Biochemist: The binder, a nanobody, covers a largely helical surface of a Dactylosporangium acyl carrier protein, where acidic and hydrophobic side chains mix.

Target: MSTPTTTEHAVAELLREVTGEDAEWLAGIGPATRLDGDLFLDSIEVAALAGRLTDVFGVDFAGHVAGLELEALLTLSVADVASYVDASGGSA

Starting binder: QVQLQESGGGLVQAGDSLRLSCAASGRTISDYVVGWFRQAPGKEREFVAGISARRGFTHYADFVKGRFTISRDNVKNTVYLQMNSLKPEDTAVYYCAAARPFLLDVYSDDWDYWGQGTQVTVSS

Here is the predicted structure of the unmutated complex.
């Protein structure tokens, strides 16, 4: 089991924030957790997450998602989001 | 497929409140992302507020923060838009829209199902 990075922890907390879920739900999130297949985020929650990622890290997550192939979108994980943030120099 | 019927529009004075309803039939509304849009004369239709399908999380356009509240009543299969502190610039036709969850750009008008719209007119 790999330990989540600092960015992965931050992404997971933002996911809790935009879903309104509790700490037990958050504790079940790991780097491999998928936004769609595991957490069942919908478009409203993704829009809120994109806004929060901009606020916290200054990245354009909405633009990133728009450029992904369908398969990558459907399997998008916490680690994938965090990798995008880190690659964009967004560690605020 | 889901059918949507808006109601509750009308003529009100600036500062008044109004509650719009979006009654759904044919499907369970909580299986859909639901949003409110508005279109003023000569302007593009714009996103106002949305509610997530499963968790009921709410998201608002910046211009409505603090004045409007979206909510859902699963028993009545209805989504509401409570509009407080109305201003003349809120005058528009308000539309309810629904989409299956995932990958939708909520700010676009590419939603799957639309109501007919209800007119809200706010006078000074």
């Amino acid at each position: 089991m790999s330990t989540p990075t600092t960015t992965e922890h931050a992404v997971a907390e933002l996911l809790r924030e935009v879903t309104g879920e509790d700490a037990e739900w958050l504790a079940g999130i790991g780097p491999a957790t998928r936004l769609d297949g595991d957490l069942f985020l919908d478009s409203i929650e993704v829009a809120a997450l994109a806004g929060r990622l901009t606020d916290v890290f200054g990245v354009d997550f909405a633009g990133h998602v728009a450029g992904l192939e369908l398969e990558a979108l459907l399997t998008l994980s916490v680690a994938d989001v965090a990798s995008y943030v880190d690659a964009s120099g967004g560690s605020a | 497929q889901v059918q949507l019927q808006e109601s509750g529009g009308g003529l009100v004075q600036a500062g008044d409140s109004l509650r719009l309803s979006c009654a759904a039939s044919g499907r369970t509304i909580s299986d859909y992302v639901v949003g409110w849009f508005r279109q003023a004369p000569g302007k593009e239709r714009e996103f106002v507020a949305g509610i997530s399908a499963r968790r009921g999380f709410t998201h608002y356009a910046d211009f409505v923060k603090g004045r409007f509240t979206i909510s859902r009543d699963n028993v009545k299969n209805t989504v509401y838009l409570q509009m407080n502190s109305l201003k003349p610039e809120d005058t528009a036709v308000y539309y309810c829209a629904a989409a299956r969850p995932f990958l939708l750009d909520v700010y676009s008008d590419d939603w799957d199902y639309w109501g007919q719209g209800t007119q809200v007119t706010v006078s000074s």

Structural biologist: Every structure and binding effect here is a computed estimate awaiting experimental confirmation. Numbering is sequential along each chain, with no antibody scheme. All swaps are in the binder, and the reference is the best design so far.

Biochemist: How does F102A, in CDR3, affect the bound state?

Structural biologist: Its predicted stability barely changes, so the reference stays. Phe102 rests against target Asp36, Leu73 and Leu74, while alanine only grazes Ser43. Binder Leu103 gains contact with target Val46, perhaps compensating.

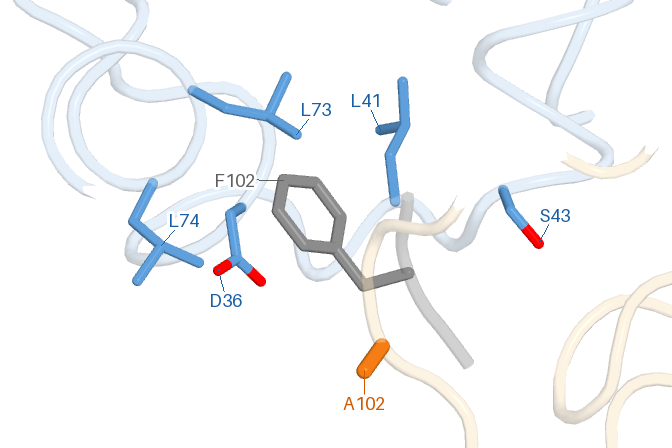
F102A near target Asp36, Leu73 and Leu74, with the old side chain gray, the new orange and target residues blue. These views use one predicted model apiece and draw its polar contacts as dashes; the text counts only contacts that most of the models share.

Biochemist: Is binding gained or reduced with I51L and F57G, in CDR2?

Structural biologist: Gained, by prediction, making this the reference. Either residue at 51 just brushes target Ile44. Glycine gives up the ring's contacts with target Val18, Thr19 and Ala48, while binder Ser52 gains a hydrogen bond to target Asp42. Less bulk may help the loop settle, but neither swap is isolated.

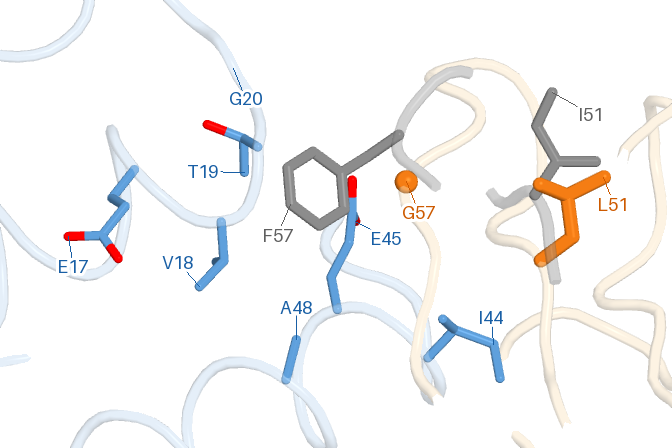
F57G and I51L near target Val18, Thr19, Ile44 and Ala48.

Biochemist: Is the mutant with A53G and L104R worth pursuing?

Structural biologist: No, it is predicted to bind far worse. Position 53 keeps its backbone hydrogen bond to target Asp42, and Arg104 skims target Ser43, where leucine had no steady contact. Binder Pro101 loses its backbone-to-backbone bond with Ser43, which could reflect either swap.

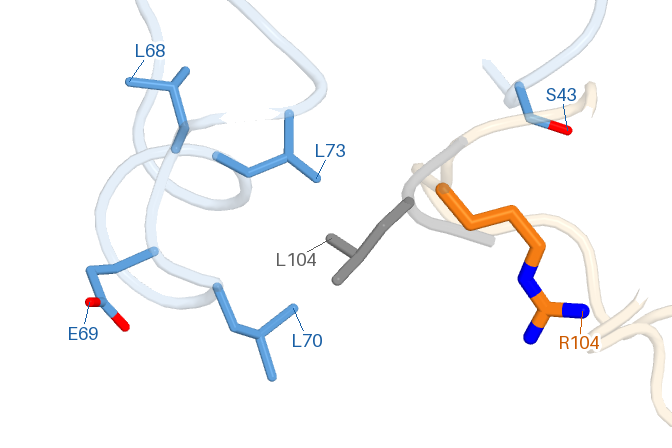
L104R near target Ser43 and Leu70.

Biochemist: What happens to binding with L51I?

Structural biologist: It likely stays put, and we keep Leu51. Both isomers only graze target Ile44, which suggests F57G drove the earlier gain.

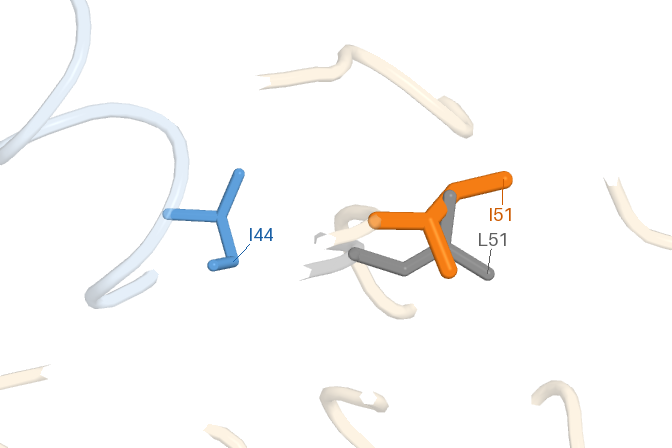
L51I beside target Ile44.

Biochemist: Does L104V make the binder bind better?

Structural biologist: No, predicted binding stays about the same, so Leu104 remains. Valine adds only a glancing touch on target Ser43, apparently too little to matter.

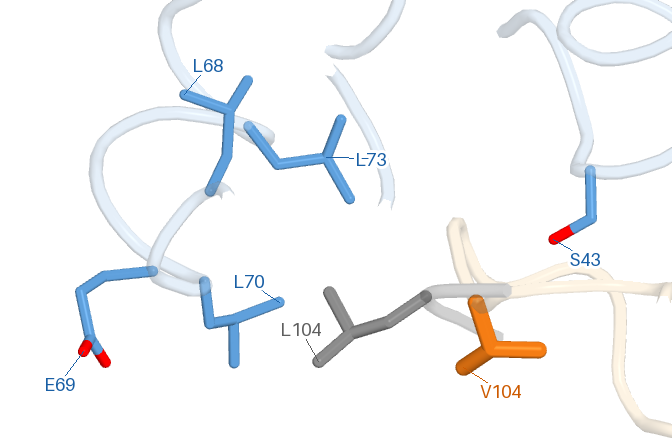
L104V near target Ser43 and Leu70.

Biochemist: What do S52K, R55T and V106L do to the bound state?

Structural biologist: They are predicted to destabilise it severely, leaving no reliable binding geometry. In the reference, binder Ser52 hydrogen-bonds to target Asp42 and Glu45, Arg55 forms salt bridges with Glu21 and Glu45, and Val106 lies against Ser43 and Ile44. Threonine cannot make those bridges, and lysine and leucine may crowd their sites, but the effects are inseparable.

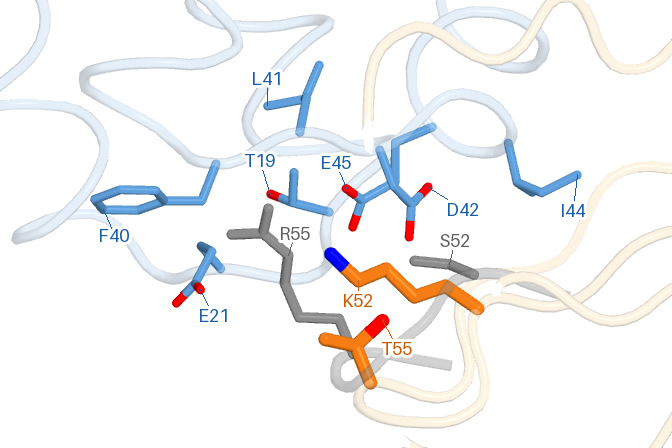
R55T and S52K laid onto the reference pose, near target Glu21, Asp42 and Glu45.

Biochemist: Is binding gained or reduced with S52I, R55E and H59N?

Structural biologist: Greatly reduced in the prediction, again without a trustworthy pose. Isoleucine lacks serine's hydroxyl, Glu55 would face the target's glutamates, and asparagine replaces a ring that leans on target Ala47 and Ala48. Charge repulsion is plausible, though any swap could contribute.

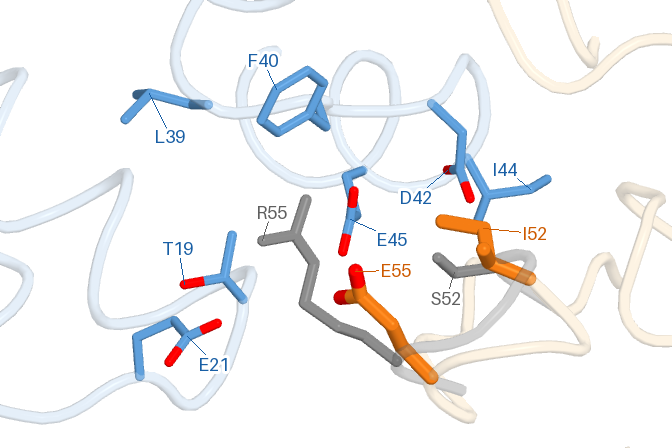
R55E and S52I laid onto the reference pose, near target Glu21, Asp42 and Glu45.

Biochemist: Is L103A worth pursuing for binding?

Structural biologist: No, modelled binding is far worse. Leu103 only brushes target Ser43 and Leu73, and alanine even gains a backbone hydrogen bond to Ser43. The contacts don't explain the drop.

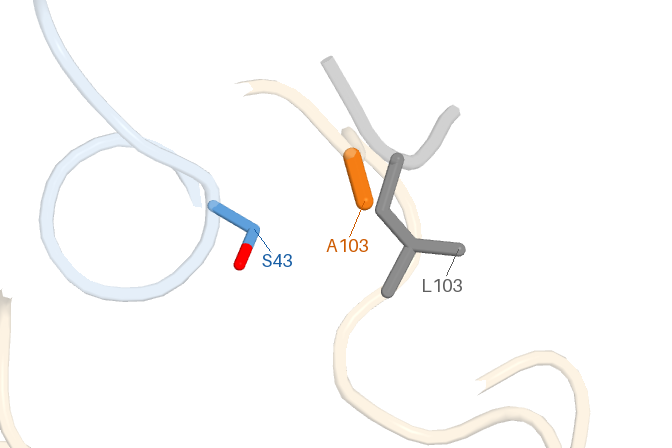
L103A beside target Ser43.

Biochemist: What happens in the A53K mutant?

Structural biologist: Binding likely falls sharply, although the backbone hydrogen bond to target Asp42 survives. Lysine finds no salt bridge there, and its length may be hard to accommodate.

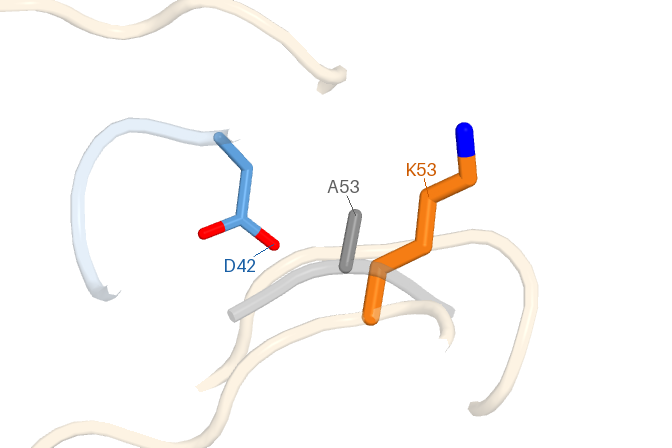
A53K beside target Asp42.

Biochemist: Do G50D, T58F and L104I improve binding?

Structural biologist: No, predicted binding is far worse, with no dependable pose. Binder Gly50 and Thr58 lightly touch target Ile44, while Leu104 has no steady partner. Added charge or bulk beside that hydrophobic residue might be responsible, but no swap is isolated.

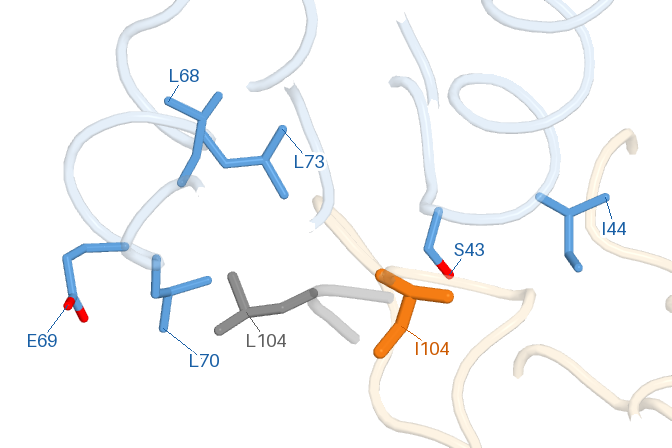
L104I laid onto the reference pose, near target Ser43, Ile44 and Leu70.

Biochemist: How does V33A, in CDR1, affect the bound state?

Structural biologist: It is predicted to be destabilised. Valine sits against target Asp42 and Ile44, which alanine hardly reaches. Binder Pro101 and Trp111 gain contacts with those residues, respectively, but Pro101 loses its backbone-to-backbone bond with target Ser43. Valine's branches seem to fill useful space.

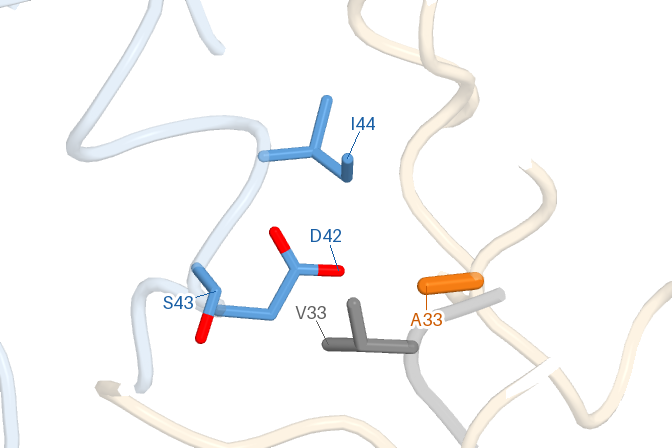
V33A beside target Asp42, Ser43 and Ile44.

Biochemist: Is binding gained or reduced with A53R?

Structural biologist: Heavily reduced, by prediction, and no convincing pose emerges. Alanine holds target Asp42 through its backbone. As with lysine, a long side chain seems unsuitable despite the complementary charge.

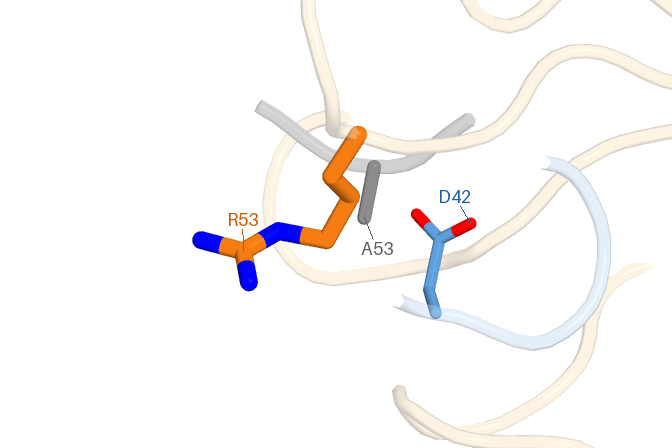
A53R laid onto the reference pose, beside target Asp42.

Biochemist: Is the mutant with L51I, G57S and A99G worth pursuing?

Structural biologist: Yes, it is predicted to bind better and becomes the reference. Where Gly57 only grazed target Ile44, serine hydrogen-bonds to target Glu45 and the Val18 backbone, although binder Ser52 loses its bond to Asp42. L51I alone was neutral, and neither residue at 99 has steady target contact. Serine is the likeliest contributor, but A99G could act indirectly.

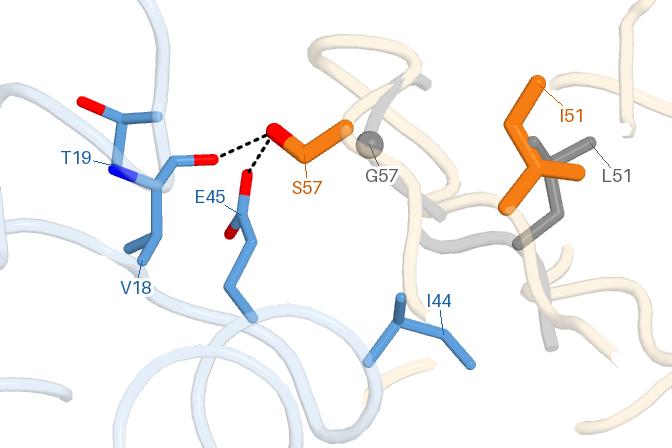
G57S and L51I near target Val18, Ile44 and Glu45.

Biochemist: What happens to binding with L103P?

Structural biologist: It likely goes up, and this becomes the reference. Leu103 was resting on target Leu70, whereas proline lightly touches Ser43, Leu70 and Leu73. Binder Phe102 gains contacts with target Asp42 and Ser43. Proline's ring may hold CDR3 in a favorable shape, which alanine could not enforce.

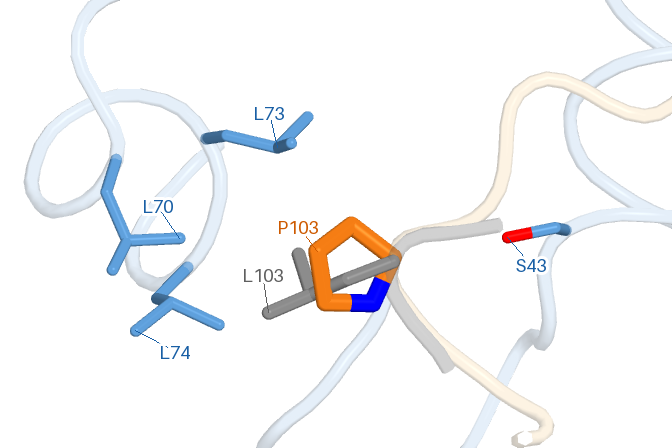
L103P near target Ser43, Leu70 and Leu73.

Biochemist: Do F102W and P103L make it bind better?

Structural biologist: No, it is expected to bind worse. Tryptophan only skims target Ser43, losing phenylalanine's contacts with Asp36, Asp42, Leu73 and Leu74. Leu103 regains target Leu70 and makes a backbone hydrogen bond to Ser43. Undoing the proline could itself explain the decline, so tryptophan's share is uncertain.

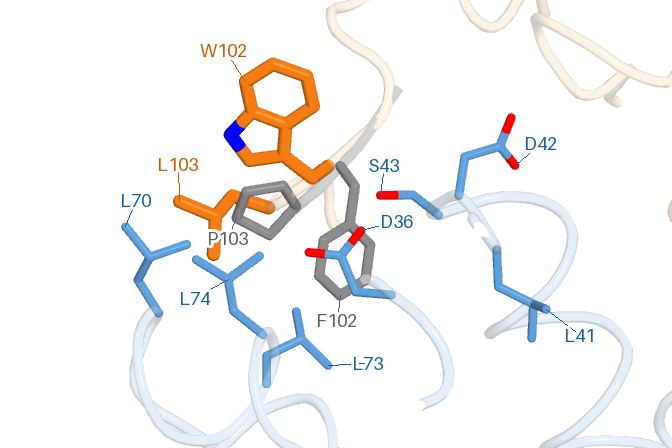
F102W and P103L near target Asp36, Ser43, Leu70 and Leu73.

Biochemist: How would you characterise the impact of Y107E?

Structural biologist: The modelled complex is strongly destabilised. Tyrosine merely brushes target Ala47, and glutamate has no steady partner. However, binder Pro101 loses its hydrogen bonds to target Ser43, and Phe102 its contact with Asp42. Tyrosine may support the loop, or the acidic target may repel the added charge.

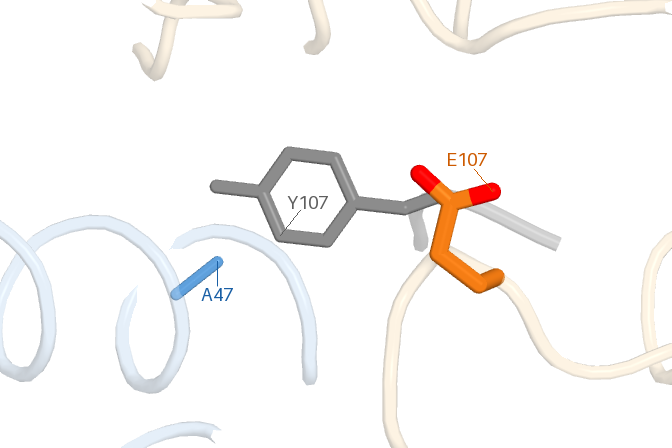
Y107E near target Ala47.

Biochemist: Is binding gained or reduced with P101L?

Structural biologist: Neither, by prediction, so Pro101 stays. Leucine keeps the same hydrogen bonds to target Ser43, presumably because they use the binder's backbone. Binder Pro103 gains contact with target Leu70, without evident benefit.

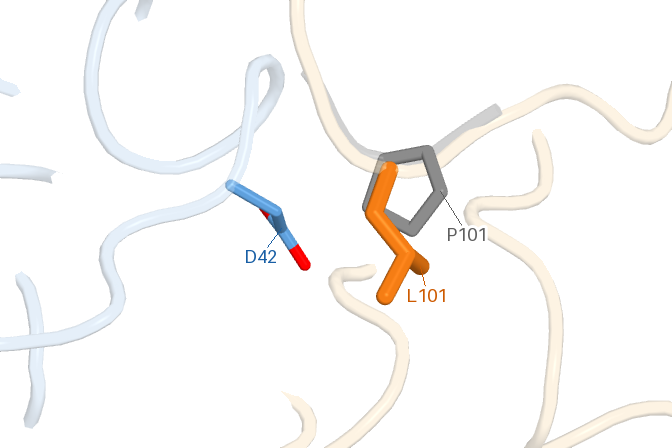
P101L near target Asp42.

Biochemist: Which design is best overall?

Structural biologist: The one carrying F57S, A99G and L103P relative to the start. It is predicted to bind far better, with a confidently modelled interface.

Final binder: QVQLQESGGGLVQAGDSLRLSCAASGRTISDYVVGWFRQAPGKEREFVAGISARRGSTHYADFVKGRFTISRDNVKNTVYLQMNSLKPEDTAVYYCAAGRPFPLDVYSDDWDYWGQGTQVTVSS

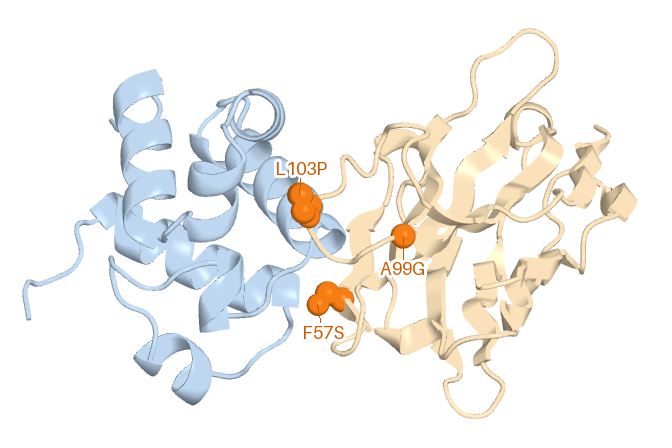
The final complex, with target pale blue, binder pale orange and side chains that differ from the start as orange spheres.

Biochemist: So what does this target want from a binder?

Structural biologist: The predictions favor a close fit around its Asp42 to Glu45 stretch. In the binder, that means Val33 and Val106 against Ile44, compact Ala53 offering its backbone to Asp42, and small, polar Ser52 and Ser57 beside Glu45. Arg55 supplies positive charge to Glu21 and Glu45, and His59 covers Ala47 and Ala48, though neither was swapped alone.

In CDR3, they favor backbone hydrogen bonds from positions 101 and 104 to target Ser43, with proline at 103 and tyrosine at 107. Phe102 reaches target Leu73 and Leu74, although alanine was tolerated there in the starting design. Positions 51, 101 and 104 accept the alternative aliphatic residues tried singly.

They disfavor long, basic side chains at 53, alanine at 33 or 103, glutamate at 107, and the combinations that replace both Ser52 and Arg55.